The target is the CRISPR-associated endoribonuclease Cas2 from the Terrabacteria group.

Target sequence: MRYLLIYDITHDGTRSKVADVCLDYGLNRIQYSAFLGELSPAHQRELLLKVHQRLGKHGANIQLFPLDEKAWVGRKSIEREERQNNE

Starting minibinder sequence: SKEEFKEVMQEFLGILQNAAEAIAKMKDPEAKLKETQGLVKSLQLLLKAIRREIEEGEDLEFWENLYKQYDDLYKEMKAALAAQEAKVAALES

This is the structural model for those sequences.
């Protein structure tokens, strides 16, 4: 299944780590904060777990869409506010 | 690959417009609120992505037109979110 992953991550270092995870799973960077590519169901779940781990305590808005007519229903997300005392 | 991104974003608008219509028909106030919040969050990201394409300076007519359509939906959903937040808060009292 082809997926679109889009994110907004405030912390620069964390944003780089998340981008690296996307590349490790074979997604192509099509824009600054957008990745496109094929993921199996297992890789899709693993990707989200690793992205969550790399995020640590930092805030993010991350959206993963399957690219079919059911994209909204199949959407997965990580949504968290940035904490002021992260460092 | 840029042509692929343009196709995806154009097709996605229709999918999200259909999602907005389905959300509007939901009867469970808390589920409706949650789905509306999610769509607002998604549109925020999509608008930022389109804005970056406009800043790159390529295909400006395409991206500016698409931005307006996404922004119209975003504003509609923000208004719906505010109304639904008030409705859910009233039910909790």
């Amino acid at each position: 299944m082809r997926y679109l992953l889009i994110y907004d991550i405030t912390h620069d270092g964390t944003r780089s780590k998340v981008a690296d995870v996307c590349l490790d799973y074979g997604l192509n960077r099509i824009q600054y904060s957008a990745f496109l590519g094929e993921l199996s169901p297992a890789h899709q779940r693993e990707l989200l777990l690793k992205v969550h781990q790399r995020l640590g305590k930092h805030g993010a808005n991350i959206q993963l869409f399957p690219l079919d007519e059911k994209a909204w229903v199949g959407r997965k997300s990580i949504e968290r506010e940035e904490r002021q005392n992260n460092e | 690959s840029k042509e692929e991104f343009k196709e995806v974003m154009q097709e996605f608008l229709g999918i999200l417009q259909n999602a907005a219509e389905a959300i509007a028909k939901m009867k469970d106030p808390e589920a409706k609120l949650k789905e509306t919040q999610g769509l607002v969050k998604s549109l925020q990201l999509l608008l930022k992505a389109i804005r970056r394409e406009i800043e790159e300076g390529e295909d400006l007519e395409f991206w500016e037109n698409l931005y307006k359509q996404y922004d119209d939906l975003y504003k509609e959903m923000k208004a719906a979110l505010a109304a639904q937040e008030a409705k859910v808060a009233a039910l909790e009292s």

All structures and effects on binding here are computed predictions, not measurements.

## Trial 1: p.Ser42Val

Binder Ser42, in helix 2, hydrogen-bonds to target Gln63. The predicted outcome of p.Ser42Val is a gain of affinity, and this variant becomes the baseline. Valine rests against target Gln63, Phe65 and Trp72. Burying a nonpolar side chain beside these aromatic rings is probably worth more than the lost hydrogen bond.

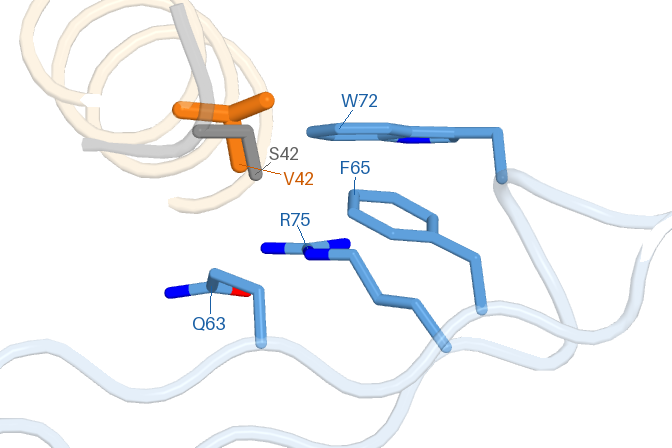
p.Ser42Val, with the old side chain in gray, the new one in orange, and target Gln63, Phe65, Trp72 and Arg75 in blue. Throughout, dashed lines are the polar contacts of just the one model drawn; the text goes by what most predictions agree on, which may be fewer bonds.

## Trial 2: p.Phe5Tyr

Binder Phe5, in helix 1, lies against target Ile30, Gln31 and Ala34. The p.Phe5Tyr variant's predicted grip is far looser than the baseline's, so phenylalanine stays. Tyrosine keeps the same partners, but binder Glu4 loses target Ile30 and binder Val8 loses target Leu4. The added hydroxyl may be hard to accommodate, nudging the helix away.

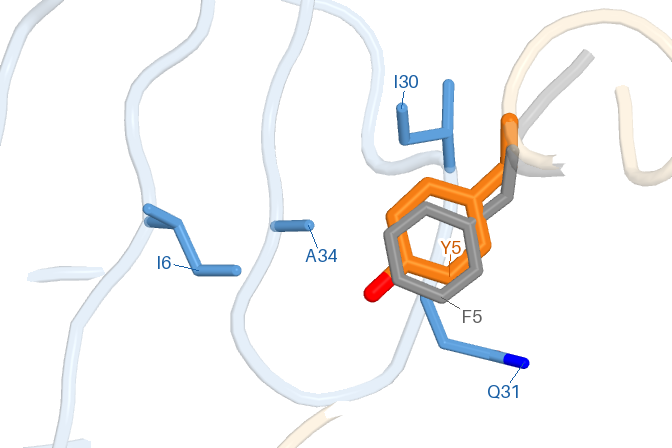
p.Phe5Tyr beside target Ile6, Ile30, Gln31 and Ala34.

## Trial 3: p.Glu4Ile

Binder Glu4, in helix 1, touches target Ile30 and Leu36. With p.Glu4Ile, the modelled hold on the target tightens, and the change joins the baseline. Isoleucine touches only Ile30, while binder Lys41 gains contact with target Glu79. A hydrocarbon side chain likely suits this nonpolar spot better than a carboxylate, which is costly to shield from water.

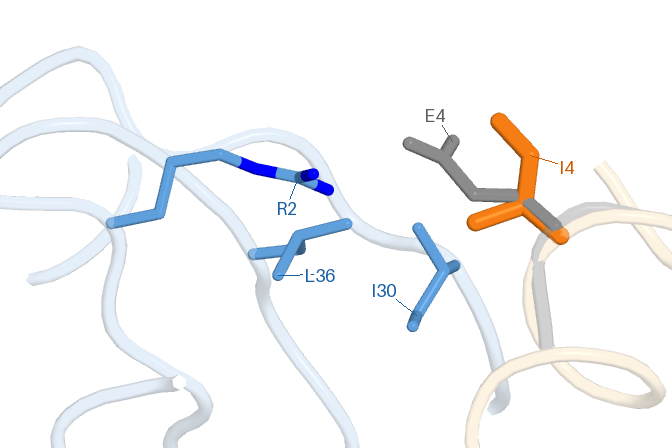
p.Glu4Ile with target Arg2, Ile30 and Leu36.

## Trial 4: p.Ile23Ala

Binder Ile23, in helix 1, leans on target Trp72. For p.Ile23Ala, the prediction is essentially no change in affinity, and the baseline stands. Alanine makes no lasting target contact, which suggests that this part of the packing around Trp72 is dispensable.

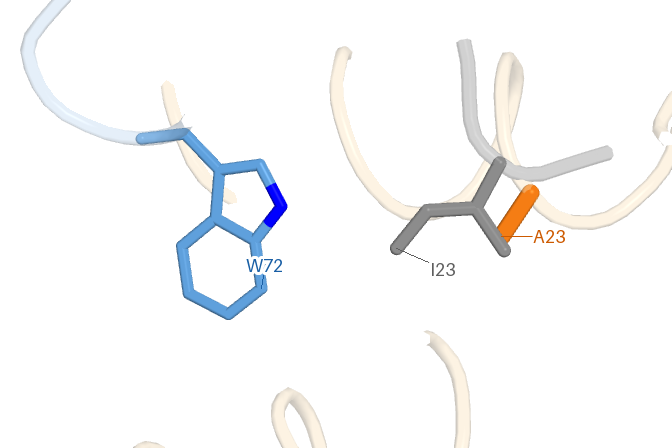
p.Ile23Ala and target Trp72.

## Trial 5: p.Glu35Gln

Binder Glu35, in helix 2, hydrogen-bonds to target Trp72. The computed grip of p.Glu35Gln is about as tight as before, so the change is not kept. Glutamine preserves the bond. Either side chain can accept a hydrogen bond from the indole NH, so the negative charge seems unnecessary.

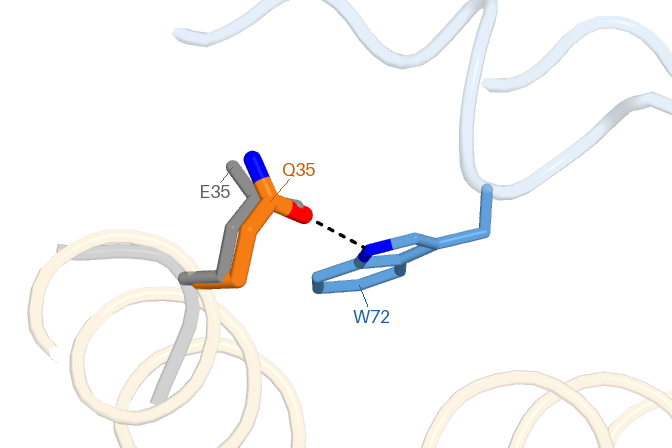
p.Glu35Gln next to target Trp72.

## Trial 6: p.Arg52Ile

Binder Arg52, in helix 2, lies along target Tyr32. With p.Arg52Ile, the predicted hold is roughly unchanged, and arginine remains. Isoleucine only grazes target Gln31 and Tyr32, while binder Ala49 gains a backbone hydrogen bond to Gln31. Either the arginine contact contributes little or the new bond offsets its loss.

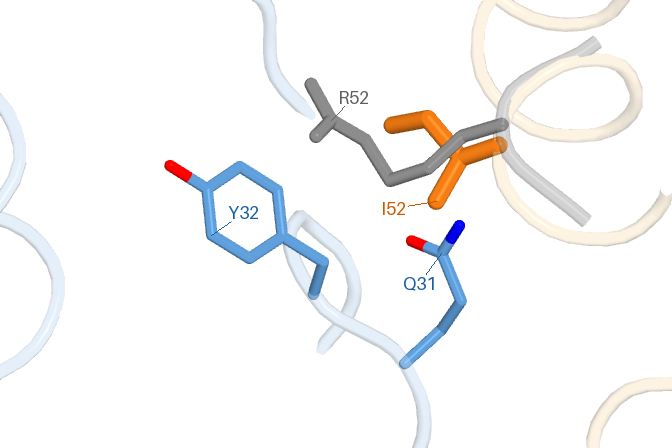
p.Arg52Ile with target Gln31 and Tyr32.

## Trial 7: p.Phe12Ala

Binder Phe12, in helix 1, sits among target Leu4, Phe65 and Leu67. The predicted outcome of p.Phe12Ala is a large loss of affinity, and the change is dropped. Alanine has no consistent contact with the target. Binder Val8 picks up target Ile30, Leu36 and Leu67, but apparently cannot make up for the gap left over this hydrophobic patch.

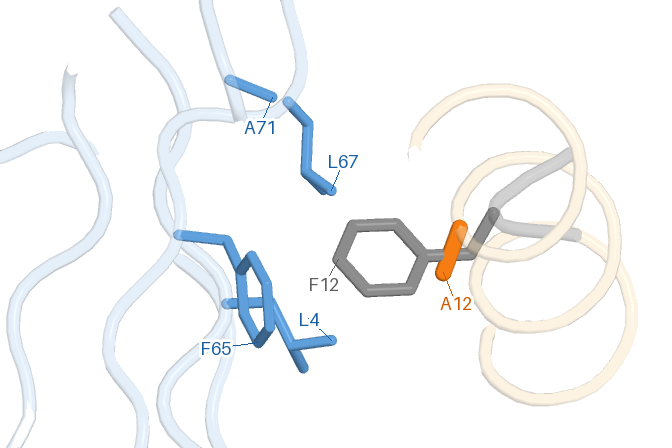
p.Phe12Ala among target Leu4, Phe65, Leu67 and Ala71.

## Trial 8: p.Leu45Tyr

Binder Leu45, in helix 2, meets the target's strands at Ile6, Tyr7, Asp8, Asn61 and Gln63. The p.Leu45Tyr variant's modelled grip is much looser, so leucine stays. Tyrosine retains only Asp8. Binder Lys41 also loses target Asn61 and Glu79, and binder Lys48 stops packing against Asp8. The ring is probably too bulky for helix 2 to seat closely.

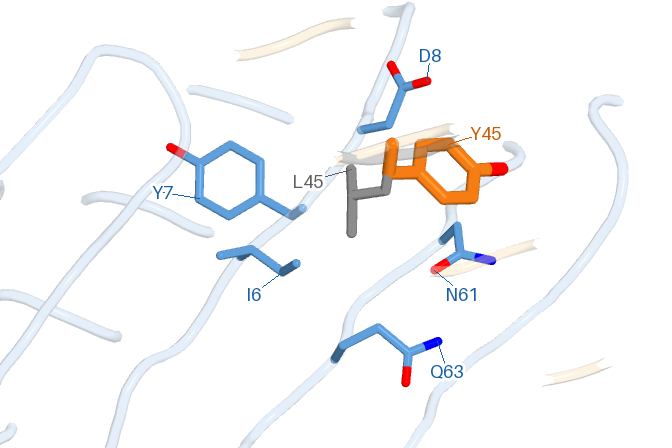
p.Leu45Tyr with target Ile6, Tyr7, Asp8, Asn61 and Gln63.

## Trial 9: p.Leu39Asn

Binder Leu39, in helix 2, presses against target Trp72. With p.Leu39Asn, the hold is predicted to loosen, and the baseline is retained. Asparagine still touches Trp72, but a polar amide is likely a poorer partner for the indole ring. A contact can survive while its chemistry worsens.

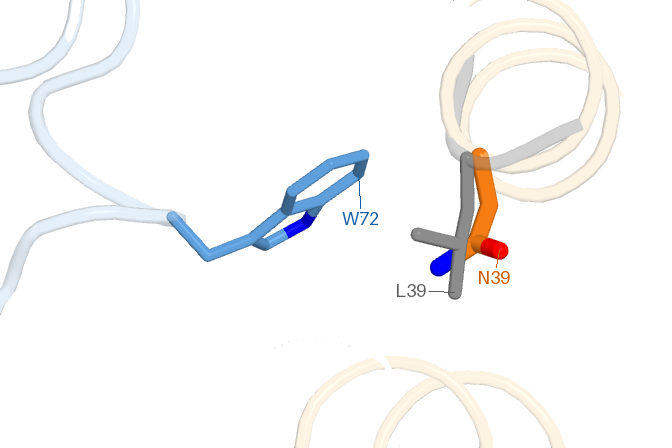
p.Leu39Asn beside target Trp72.

## Trial 10: p.Gly38Glu

Binder Gly38, in helix 2, just brushes target Trp72 and Arg75. Predicted affinity for p.Gly38Glu is about the same, so glycine remains. Glutamate contacts Trp72 and forms a salt bridge with Arg75, but sits near the like charge of target Glu79. Binder Ala49 gains a backbone hydrogen bond to target Gln31, while binder Ile15 and Lys41 lose target contacts. The gains and costs plausibly cancel.

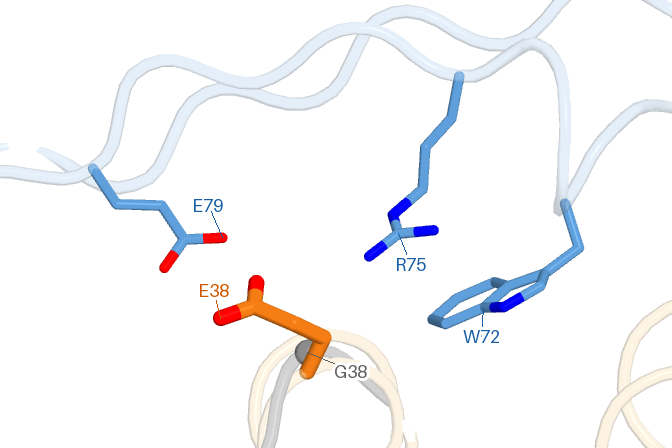
p.Gly38Glu with target Trp72, Arg75 and Glu79.

## Trial 11: p.Ala19Ile

Binder Ala19, in helix 1, abuts target Trp72. The p.Ala19Ile variant's computed grip is far looser, and it is set aside. Isoleucine reaches target Glu69 as well as Trp72. Although some contacts form elsewhere, binder Glu35 and Leu39 both lose Trp72, and binder Ile15 loses target Ala71. The extra bulk appears to disrupt the fit around the tryptophan.

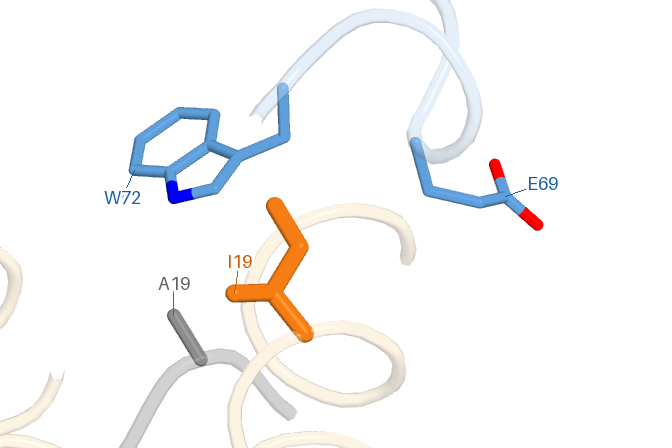
p.Ala19Ile near target Glu69 and Trp72.

## Trial 12: p.Leu45Val

Binder Leu45 spans target Ile6, Tyr7, Asp8, Asn61 and Gln63. With p.Leu45Val, the expected hold is much the same, and the baseline keeps leucine. Valine gives up Asn61 and Gln63 but still covers Ile6, Tyr7 and Asp8. Taken with the tyrosine result, this suggests the site tolerates a smaller aliphatic group far better than a large ring.

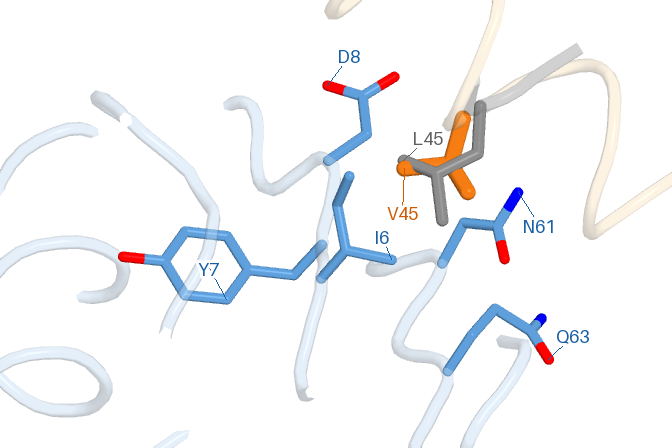
p.Leu45Val beside target Ile6, Tyr7, Asp8, Asn61 and Gln63.

## Trial 13: p.Glu35Phe

Binder Glu35 has its hydrogen bond to target Trp72 in the baseline. The prediction for p.Glu35Phe is a steep loss of affinity, so glutamate stays. Phenylalanine scarcely meets Trp72, and binder Lys41 loses target Asn61 and Glu79. Since glutamine is tolerated, the likely problem is the missing hydrogen-bond acceptor or the ring's bulk, rather than the lost charge.

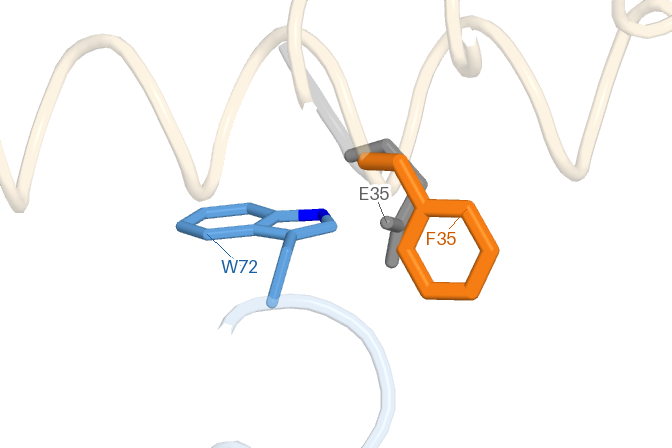
p.Glu35Phe with target Trp72.

## Trial 14: p.Ala49Glu

Binder Ala49, in helix 2, makes glancing contact with target Gln31. The p.Ala49Glu variant's predicted grip is much looser, and the change is discarded. Glutamate reaches target Ser33, but binder Ile4, Phe5 and Val8 lose target Ile30, Ala34 and Leu4, respectively. A longer, charged side chain may act as a wedge that dislodges the start of helix 1.

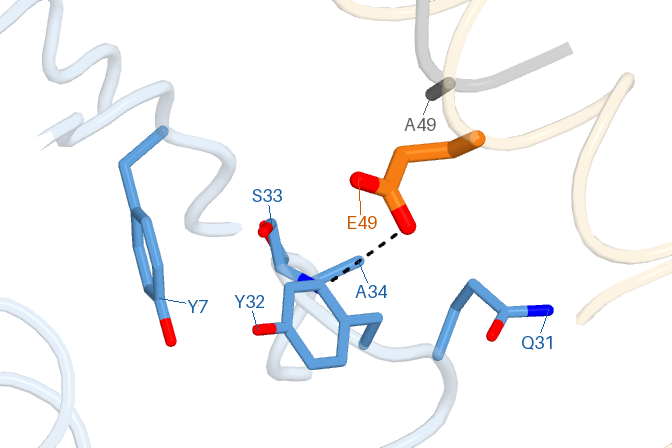
p.Ala49Glu among target Tyr7, Gln31, Tyr32, Ser33 and Ala34.

## Trial 15: p.Arg52Tyr

Binder Arg52 rests on target Tyr32. With p.Arg52Tyr, the modelled hold is about the same, and the baseline stands. The new ring also lies against Tyr32, seemingly replacing the arginine contact without adding to it.

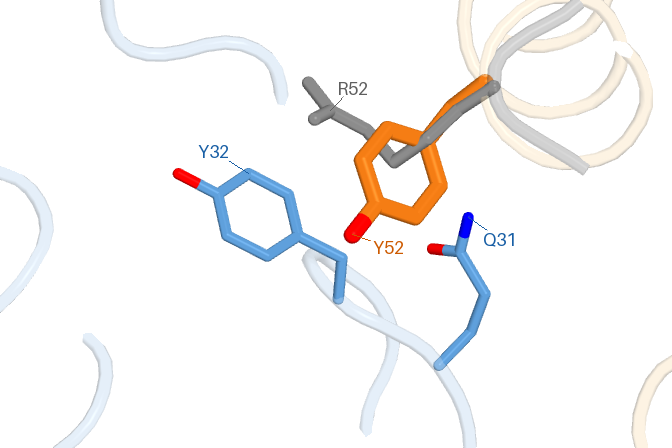
p.Arg52Tyr next to target Gln31 and Tyr32.

## Trial 16: p.Arg52Val

Here a short, branched side chain replaces binder Arg52, the neighbor of target Tyr32. The predicted outcome of p.Arg52Val is no appreciable change in affinity, and arginine is kept. Valine touches Tyr32, and binder Ala49 gains a backbone hydrogen bond to target Gln31. With isoleucine, tyrosine and valine all tolerated, this position appears permissive.

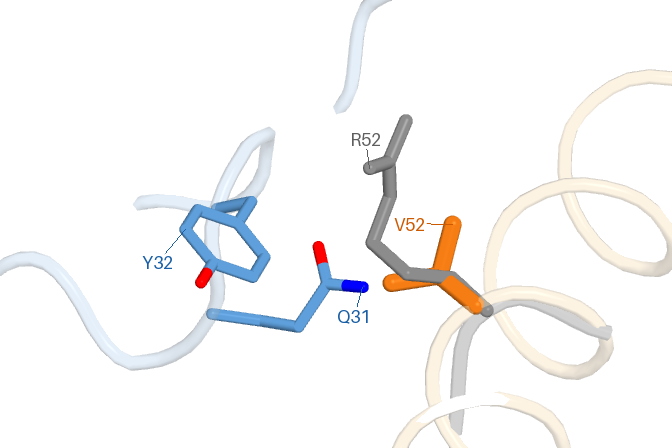
p.Arg52Val and target Gln31 and Tyr32.

## Trial 17: p.Glu53Phe

Binder Glu53, in helix 2, hydrogen-bonds to target Gln31. The computed grip of p.Glu53Phe is far looser than before, so glutamate remains. Phenylalanine lies against Gln31 without that bond, while binder Ile4 loses target Ile30 and binder Lys41 loses target Glu79. The target's amide probably favors a polar partner here.

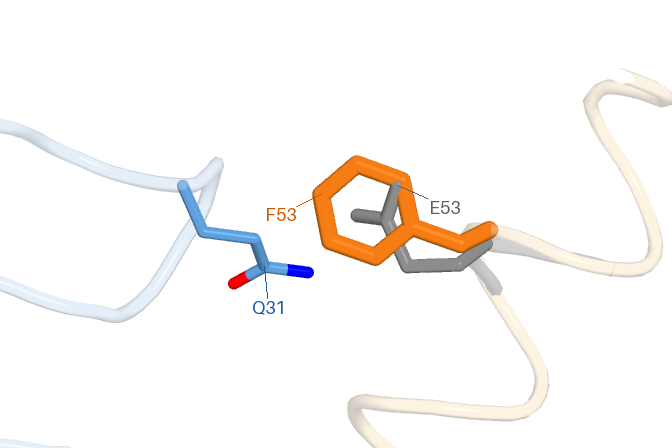
p.Glu53Phe beside target Gln31.

## Trial 18: p.Phe12Met

Binder Phe12 covers target Leu4, Phe65 and Leu67. With p.Phe12Met, the predicted hold tightens, and the change enters the baseline. Methionine keeps Leu4 and Phe65, and binder Glu11 gains a salt bridge to target Arg2. Unlike alanine, methionine still reaches the patch, and its flexibility may let helix 1 settle better than a rigid ring allows.

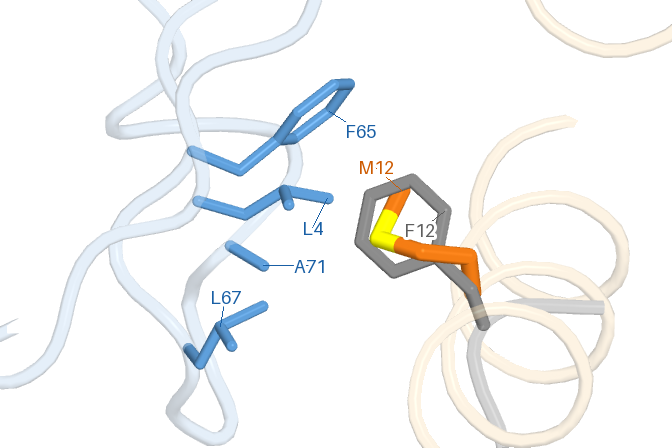
p.Phe12Met with target Leu4, Phe65, Leu67 and Ala71.

## Trial 19: p.Ala24Lys

Binder Ala24, in helix 1, has no persistent target contact. For p.Ala24Lys, predicted affinity is essentially unchanged, and alanine stays. Lysine finds no partner on the target either. Binder Glu11 loses its salt bridge to target Arg2 and binder Ile23 loses target Trp72, shifts that no direct contact explains. The result cautions against crediting that salt bridge for methionine's benefit.

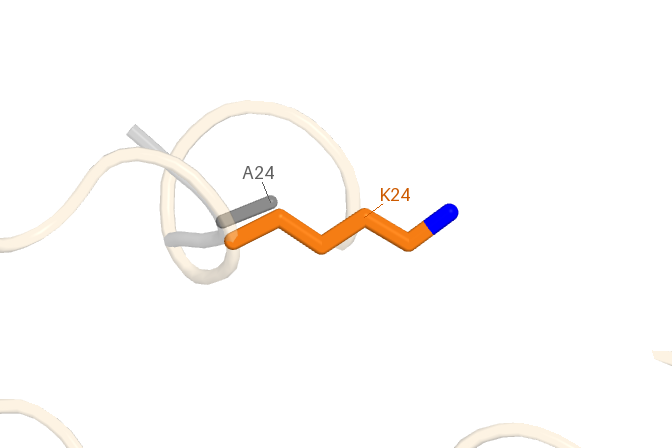
p.Ala24Lys, with no target residue near enough to show.

## The resulting design

The best design combines p.Glu4Ile/p.Phe12Met/p.Ser42Val. It is predicted to bind far better than the starting minibinder, and its interface is modelled with confidence.

Final sequence: SKEIFKEVMQEMLGILQNAAEAIAKMKDPEAKLKETQGLVKVLQLLLKAIRREIEEGEDLEFWENLYKQYDDLYKEMKAALAAQEAKVAALES

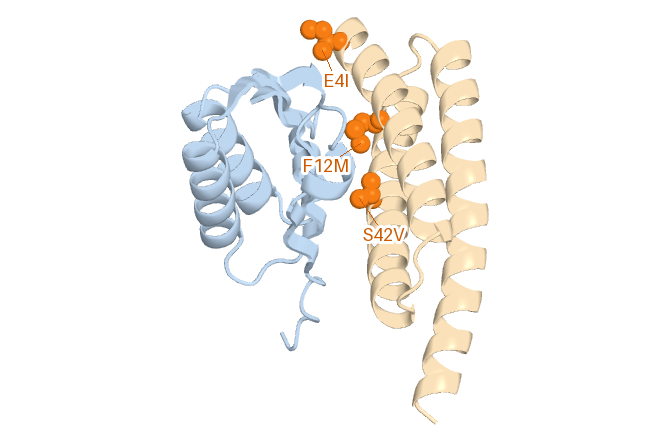
The final complex, with the target in pale blue, the binder in pale orange and the side chains that differ from the start as orange spheres.

The predictions favor well-fitted nonpolar side chains over the target's strands. On binder helix 1, that means Ile4 and Phe5 against target Ile30, and a long, flexible Met12 against target Leu4 and Phe65. On helix 2, it means Val42 beside target Phe65 and Trp72, and leucine or valine at position 45 over target Ile6, Tyr7 and Asp8.

Around target Trp72, they favor a small residue at binder position 19, a hydrophobic one at 39, and a hydrogen-bond acceptor such as glutamate or glutamine at 35. Near target Gln31, they favor keeping binder position 49 small and 53 able to hydrogen-bond. Binder positions 23, 24, 38 and 52 tolerate the changes tried without clear benefit.

The changes to avoid, by these predictions, are added bulk at binder positions 19, 45 and 49, a hydroxyl on the ring at 5, a polar amide at 39, truncation at 12, and an aromatic ring in place of the hydrogen-bonding group at 35 or 53.